# Nanobody recognition of a DUF7344 protein

The target was a DUF7344 domain-containing protein from Natronosalvus.

Target sequence: MPEDEPAIDEEDYVETAPLLASDSFYRALVERPRRRVLYYLLEREECSVDELADVLAGWETTTETMVAPDRRRQHELSLVHRHLPLLSEAGLVAYDSESGEISLVTVPEPAKALVRRAIEVETA

Starting nanobody, numbered sequentially along its chain: QVKLQESGGGLVQPGGSLRLSCASSVPIIIFFSAGWYRQAPGKQRELVAGIKFPASTNYADSVKGRFTISRDDAKNTVFLQMNSLTTEDTAVYYCNAVQPSSSGSEDYWGQGTQVTVSS

Modelled complex:
């Protein structure tokens, strides 16, 4: 070693390409709640399911309206049963279902940029 | 407990610019909304510009195209860039943020910063 190939270009391509070439990564991005979860974690790095449910419910409503208890529970249930398992399977978050703790897994910068861009255009 | 502190106000001539800052003691990403209101002497407080998290913005008609609201999540700060100022923009400017609470939502206000546009 070194390899007979152009190592630097191929190595960079391989490190970024597996996630960005993954169907599961794009499946994770299809639904708005999962994009918002990822965005929150890019800024906070870790949080609890309870915190995340509060944030998602709050972001859904207008600024002057109260968050309905049913909506908060709906977000909590969707996080626990659908969104967090899917994000964990995609290799994007670490989710401990017993403690309710969530953290962002190391994500390459191109994937972070895509998530941030997706949030920026949600309402533009 | 949430505390908001405005800065950047002052005296400026018509056509001038100012940039207001609102520093938050907590991460701003946890809010439903944040924004700027203003109140001129003898008038009601009015919305100037707002952010509905995570990304939506809105503006009063009187400031569209002249004012820009923005934020820096890493610095827990919301900004208001005010360009092409006129004497009608003279007011105390207040930062506002709305957060979830056990009773639904909680409003927070800064102390205000004076903006005076005068020849």
């Amino acid at each position: 070693m070194p390899e007979d190939e152009p190592a630097i270009d191929e190595e960079d391509y391989v490190e970024t390409a597996p996630l960005l070439a993954s169907d599961s990564f794009y499946r994770a991005l299809v639904e708005r709640p999962r994009r918002r979860v990822l965005y929150y974690l890019l800024e906070r790095e870790e949080c609890s399911v309870d915190e995340l449910a509060d944030v998602l419910a709050g972001w859904e409503t207008t600024t002057e309206t109260m968050v309905a208890p049913d909506r908060r529970r709906q977000h909590e249930l969707s996080l626990v049963h659908r969104h967090l398992p899917l994000l964990s399977e995609a290799g994007l978050v670490a989710y401990d279902s017993e403690s309710g703790e969530i953290s962002l897994v190391t994500v390459p910068e191109p994937a972070k940029a895509l998530v941030r861009r997706a949030i920026e255009v949600e309402t533009a | 407990q949430v505390k908001l502190q405005e800065s950047g106000g002052g005296l400026v001539q018509p056509g001038g610019s100012l940039r207001l800052s609102c520093a938050s003691s907590v991460p701003i990403i946890i809010f439903f909304s944040a924004g700027w209101y203003r109140q001129a002497p003898g008038k009601q407080r009015e919305l100037v510009a707002g952010i509905k998290f995570p990304a939506s913005t809105n503006y009063a008609d009187s400031v569209k195209g002249r004012f820009t609201i923005s934020r820096d999540d890493a610095k827990n700060t919301v900004f208001l860039q005010m360009n092409s100022l006129t004497t009608e923009d003279t007011a105390v400017y207040y930062c506002n943020a709305v957060q979830p609470s056990s009773s639904g939502s909680e409003d927070y206000w800064g102390q205000g910063t004076q903006v005076t546009v005068s020849s």

However plausible they seem, the structures and binding effects described here were computed, and none was measured.

## The binder's three loops

The first design made the binder changes I30W in CDR1, A55T in CDR2 and S105E in CDR3, and was predicted to bind worse than the starting nanobody. Neither molecule could be placed reliably on the target, so no contacts explained the difference. The starting sequence remained the incumbent, the best design so far and the one on which new changes were made.

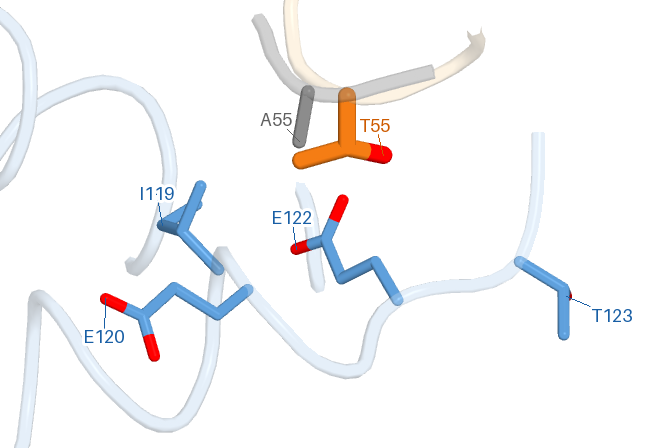
The binder's A55T, with the old side chain in gray, the new one in orange, and target residues I119, E120, E122 and T123 in blue. Only one of the repeated predictions is pictured each time, with dashes for its possible hydrogen bonds; the text goes by what most predictions agree on, which may be fewer bonds.

Predicted affinity decreased with I29W, A55N and G104F. Each loop received a larger side chain, aromatic in CDR1 and CDR3, but the extra surface did not yield a well-defined complex.

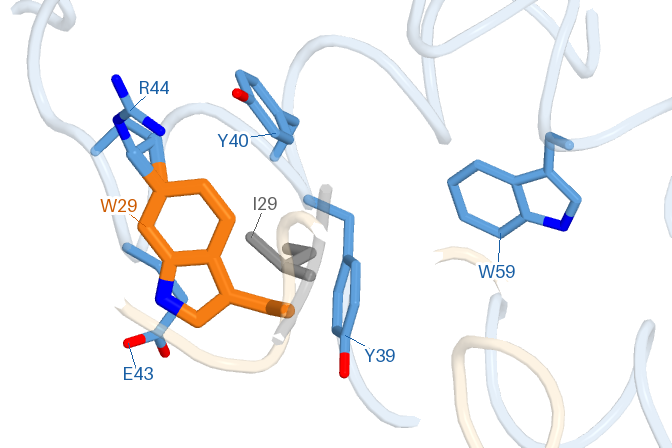
The binder's I29W beside target Y39, Y40, E43, R44 and W59.

The combination of F32Q, F53M and P54K was predicted to be harmful. It removed aromatic rings from CDR1 and CDR2 and exchanged a rigid proline for a flexible, charged lysine. With the binding geometry unresolved, the loss could not be traced to any one change.

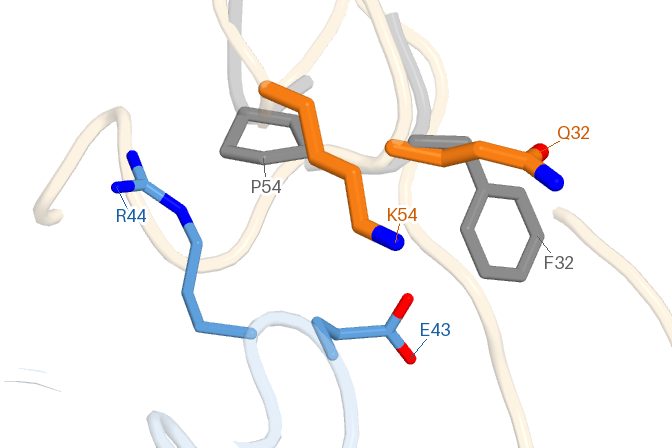
The binder's P54K and F32Q with target E43 and R44, the old binder laid onto the new pose.

A design carrying S33P, K52F and S103K was predicted to bind worse than the incumbent. It constrained the backbone at position 33 and in effect moved a positive charge from CDR2 to CDR3. Its position on the target was too uncertain to suggest a cause.

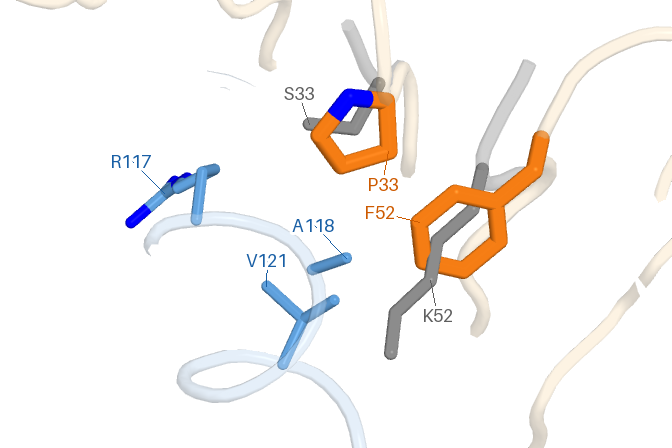
The binder's K52F and S33P with target R117, A118 and V121, the old binder superimposed on the new pose.

When F31N, P54G and S56Q were made together, predicted affinity decreased. Asparagine offers less nonpolar surface than phenylalanine, and glycine loosens a loop that proline restrains. Either might have mattered, but there was no dependable interface against which to check.

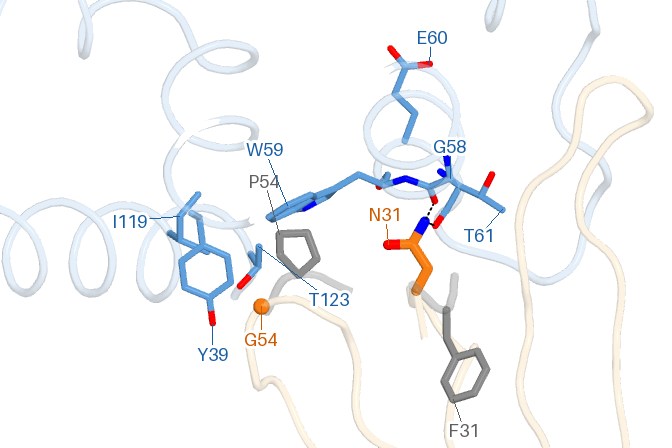
The binder's P54G and F31N among target residues including Y39, G58, W59 and I119.

## CDR2 and the middle of CDR3

S103Y alone, in CDR3, left predicted affinity about the same. The tyrosine only grazed target M66, which probably buried too little of its ring to matter. The change was not carried forward.

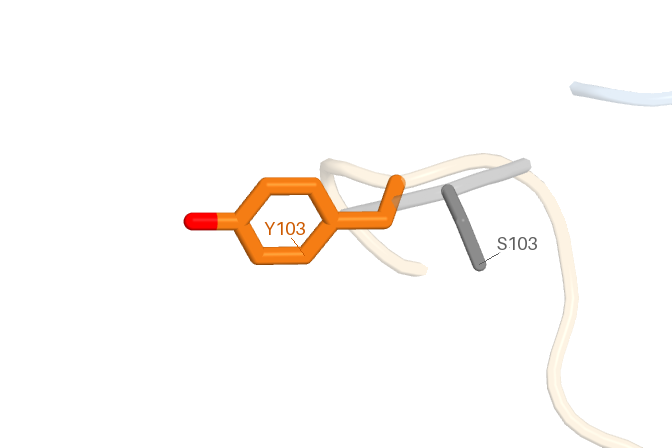
The binder's S103Y, with no target residue close enough to be drawn.

The single CDR2 change P54I was predicted to be harmful. No trustworthy contacts were available for either residue. Since both are nonpolar, the result suggested that proline's compact ring or its restraint of the backbone mattered more than hydrophobicity alone.

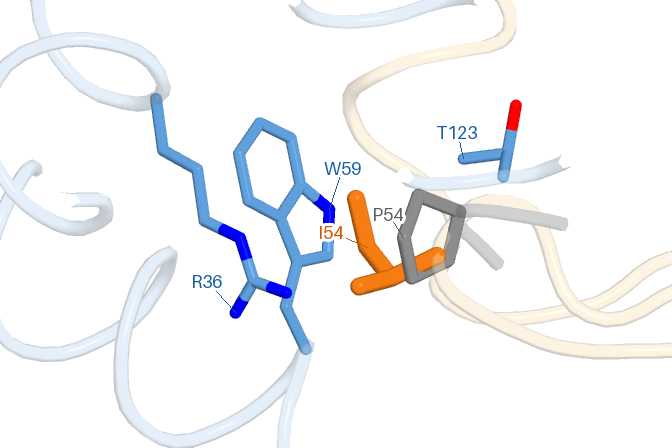
The binder's P54I with target R36, W59 and T123, the old binder laid onto the new pose.

Further along CDR2, S56A was predicted to be harmless, though it brought no gain. Removing the serine hydroxyl left the binder's placement as uncertain as before, and the incumbent was retained.

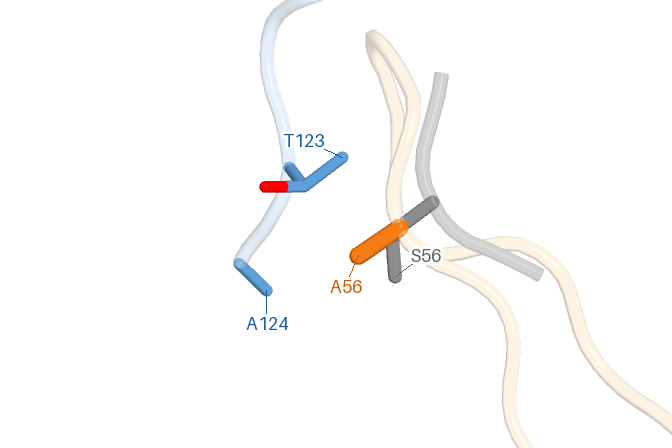
The binder's S56A near target T123 and A124.

With S103G, the nanobody was predicted to bind about as well as the incumbent. Glycine, like tyrosine before it, made only marginal contact with target M66. That such different residues fared alike implied that little depended on this side chain in the starting loop.

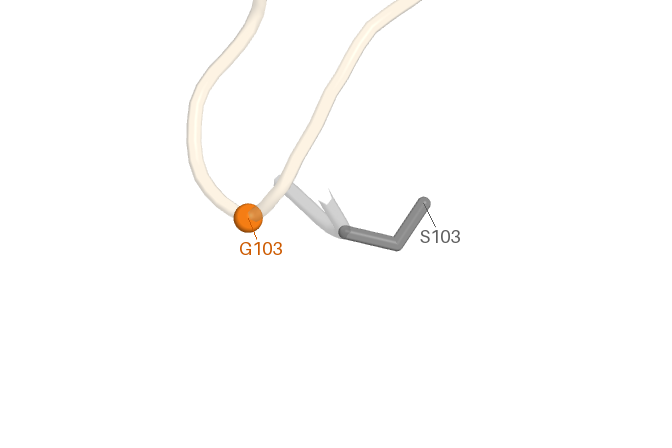
The binder's S103G, with no target residue within drawing range.

The design combining I30L, F53G and S56N was predicted to bind worse. Its most drastic change stripped the aromatic ring from CDR2, but without a credible model of the complex, that could not be separated from the subtler changes made with it.

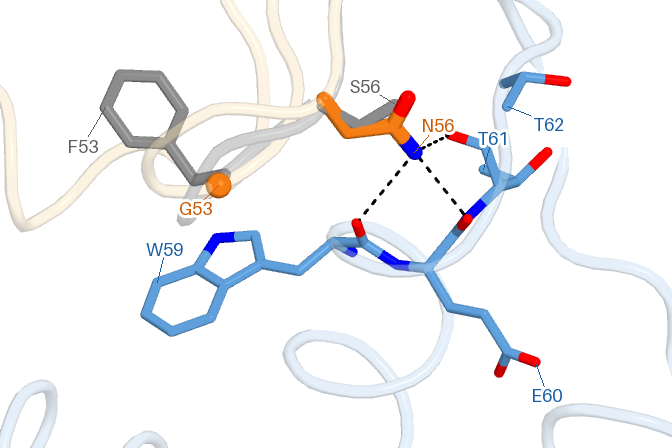
The binder's S56N and F53G with target W59, E60, T61 and T62, the old binder overlaid on the new pose.

P100Y, S101F and S103Y were introduced together in CDR3, and predicted affinity increased greatly. Unlike the starting nanobody, this design took up a well-defined position on the target. Binder Y100 lay against target D54, A57, G58, M66, V67 and R72, whereas binder F101 merely brushed target D54 and binder Y103 made no consistent contact.

Small residues such as target A57 and G58 leave room on a helix for a flat ring, and tyrosine's hydroxyl suits a site with a charged rim. The contacts, and the neutral result of S103Y alone, made Y100 a plausible anchor, although no design isolated it. All three changes passed into the new incumbent.

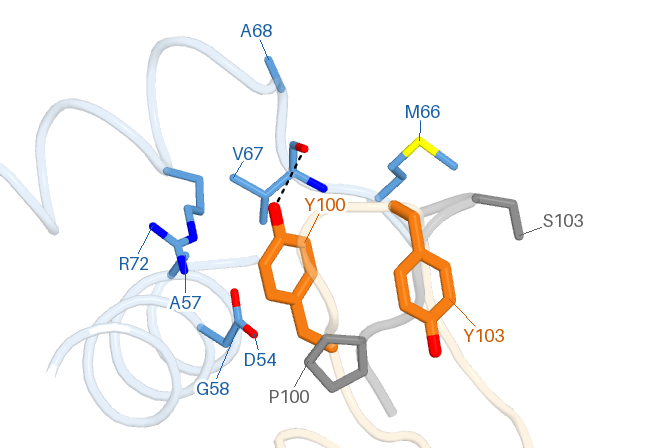
The binder's P100Y and S103Y with target residues including D54, A57, G58, M66, V67 and R72.

## CDR1 and the surface around target Y40 and W59

The CDR1 change I29L, made alone, gave a design predicted to bind far better than the incumbent. Isoleucine had rested against target Y40, E43 and W59, with a backbone hydrogen bond to W59. Leucine preserved all of this and also reached target Y39.

The two side chains are isomers, so the gain probably came from shape. Moving the branch one carbon away from the backbone may have let the residue settle more comfortably among the target's aromatic rings. This design became the incumbent.

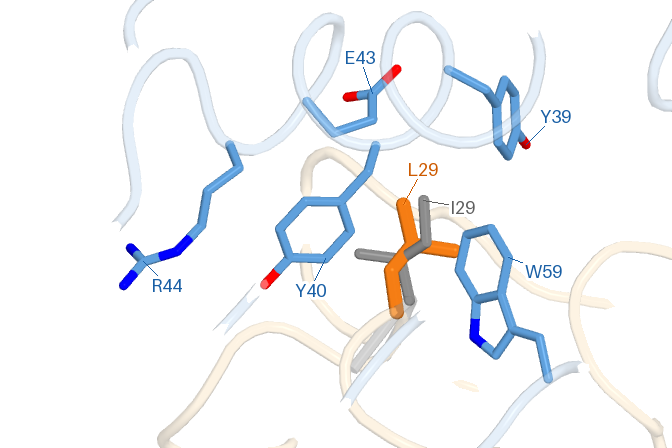
The binder's I29L with target Y39, Y40, E43, R44 and W59.

Together, I30W in CDR1 and V98L and G104E in CDR3 were predicted to be helpful. Binder I30 had simply leaned on target Y40, while tryptophan kept that contact and added hydrogen bonds to target Y40 and E51. An indole combines a broad nonpolar face with a hydrogen-bond donor, which suits a patch that is both aromatic and acidic. Binder positions 98 and 104 had no persistent target contact before or after.

Elsewhere, binder P54 gained contact with target Y39, binder Y103 met target P69, and framework residue A74 formed a backbone hydrogen bond to target E43. Binder L29 lost its contact with target Y39, and binder Y100 its hydrogen bond to the backbone of target V67. W30 offered the most direct explanation, but the gain belonged to the set, and all three changes were kept. I30W had also been part of the weaker first design, so its value may have depended on the surrounding sequence.

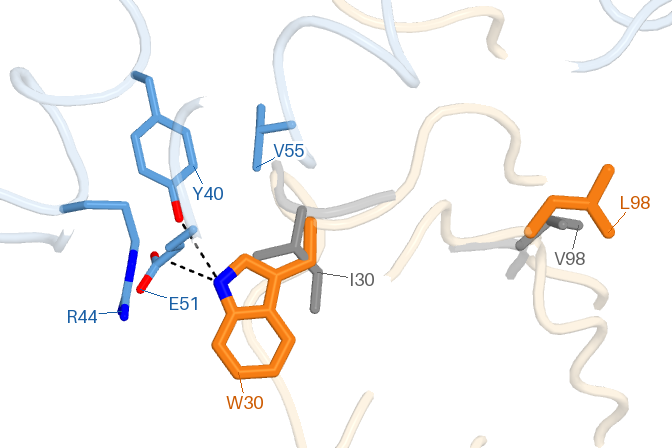
The binder's I30W and V98L with target Y40, R44, E51 and V55.

With F32Y in CDR1 and F101G and S105L in CDR3, predicted affinity decreased sharply. Binder F32 had covered target G58, W59 and M66. Tyrosine lay instead against target T61, T63 and E64 and hydrogen-bonded to the backbone of T63. Its hydroxyl may have drawn the ring away from a nonpolar seat toward a polar partner.

In CDR3, G101 lost the faint contact with target D54, and L105 only skimmed target E64, where serine had sat against target M66. Glycine may also have loosened the loop beside binder Y100. Any of these could have contributed, and added packing between binder W30 and target E51 did not compensate. The incumbent stood.

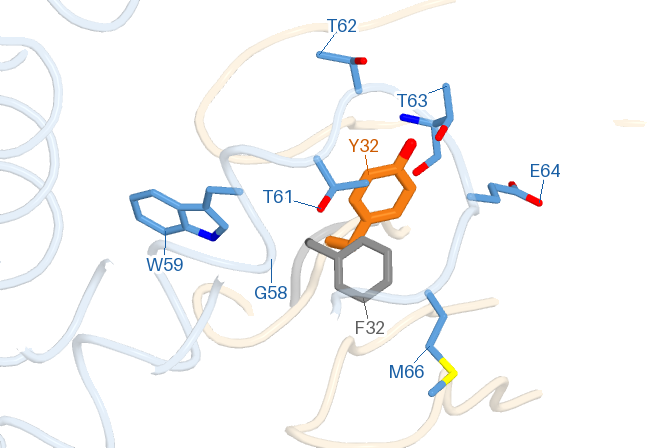
The binder's F32Y with target residues including G58, W59, T61, T63, E64 and M66.

## The flanks of the interface

The design with P27Y, P54I and Y100I was predicted to bind far worse. In the incumbent, binder P27 had touched target R44, binder P54 had nestled among target R36, Y39, W59 and I119, and binder Y100 had occupied the patch around target A57 and G58. The variant could no longer be positioned with confidence. P54I had already been unfavorable alone, and isoleucine at 100 lacked the flat ring that seemed to suit that site, but the share of each change was unknown.

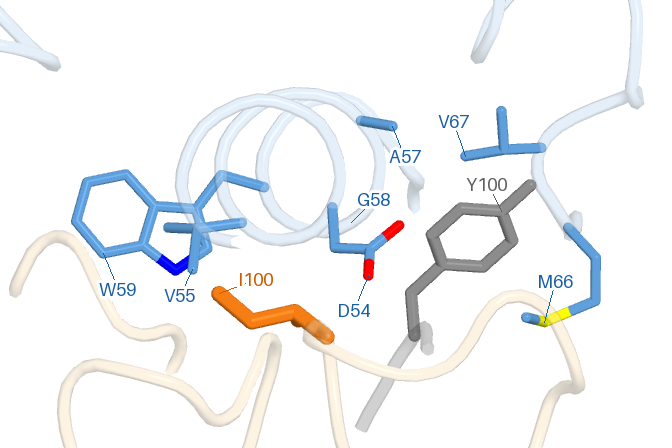
The binder's Y100I with target residues including D54, A57, G58 and V67, the variant laid onto the earlier design's pose.

E106Y, a single change in CDR3, was predicted to be helpful. Neither glutamate nor tyrosine held a lasting contact with the target. The new interactions appeared in CDR2, where binder K52 hydrogen-bonded to the backbone of target T61 and lay against target T62. The effect was presumably indirect, perhaps through loop conformation or the removal of a negative charge facing an acidic target. The contacts did not settle which, and the change joined the incumbent.

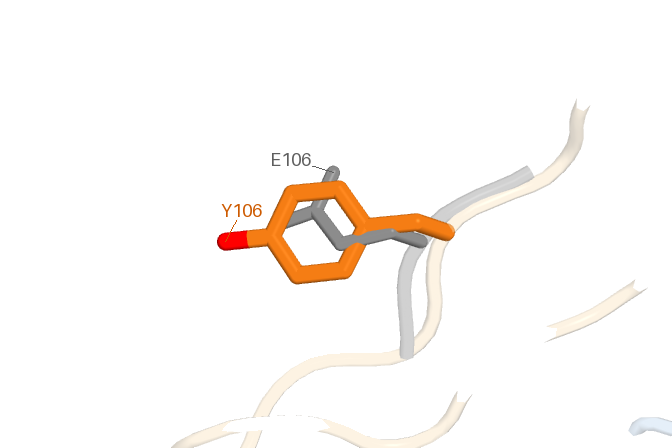
The binder's E106Y, with no target residue near enough to appear.

Predicted affinity decreased steeply with L29F, P54L and Y100V. Binder L29 had fitted against target Y40, E43 and W59, while binder P54 and Y100 had filled the sites described above. After the changes, no reliable binding geometry remained. Phenylalanine and leucine may have been too bulky for their places and valine too small for its own, though none was tested separately. The changes were discarded.

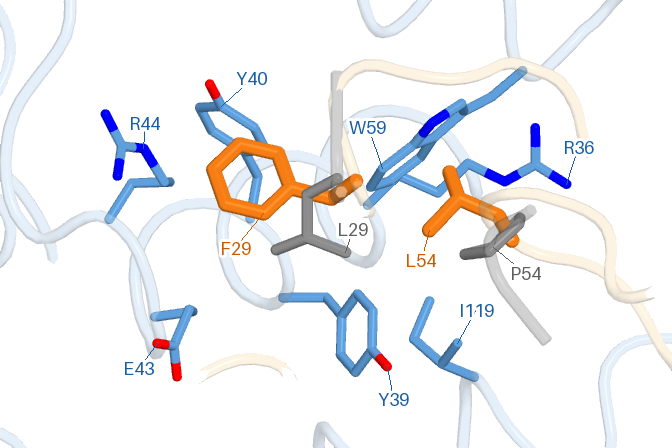
The binder's L29F and P54L with target residues including R36, Y39, Y40, W59 and I119, the variant overlaid on the earlier design's pose.

## The assembled interface

The best design overall carried I29L, I30W, V98L, P100Y, S101F, S103Y, G104E and E106Y. It was predicted to bind far better than the starting nanobody, through a confidently modelled interface.

Final sequence: QVKLQESGGGLVQPGGSLRLSCASSVPILWFFSAGWYRQAPGKQRELVAGIKFPASTNYADSVKGRFTISRDDAKNTVFLQMNSLTTEDTAVYYCNALQYFSYESYDYWGQGTQVTVSS

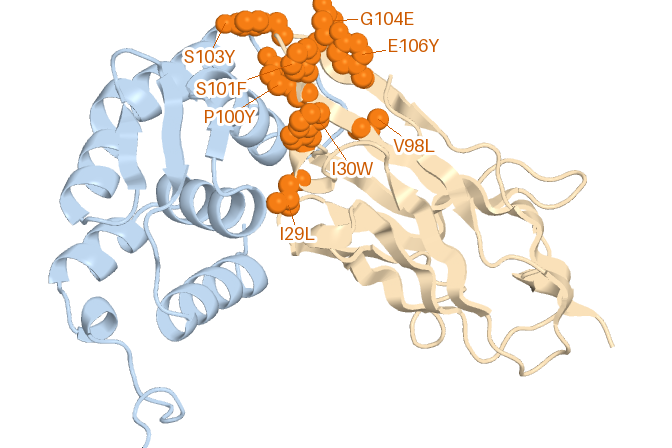
The whole final complex, with the target in pale blue, the binder in pale orange and the side chains that differ from the start as orange spheres.

The predictions favored a binder that surrounded target W59 and covered the neighboring helical surfaces. In CDR1 that meant leucine at 29, the clearest single gain, with tryptophan at 30 against target Y40 and E51 and phenylalanine at 32 over target G58 and W59. In CDR2 it meant an aromatic F53 and a compact P54 against target W59, with K52 reaching the backbone of target T61. In CDR3 it meant tyrosine at 100 over target A57 and G58, and tyrosine in place of glutamate at 106, outside the direct contacts.

Around this core in the final model, binder P27 met target R44, binder L98 met target E64, and binder Y103 lay against target P69 and R72. The framework also took part, with hydrogen bonds from R71 to target Y39 and from the A74 backbone to target E43.

The predictions disfavored every design that replaced binder P54. On the weaker evidence of combined changes, they also argued against aromatic bulk at 29, a hydroxyl on the ring at 32, and branched aliphatic residues at 100. Added size or hydrophobicity was no dependable route to higher predicted affinity, and the favored side chains were generally those whose shape matched their own patch of the target.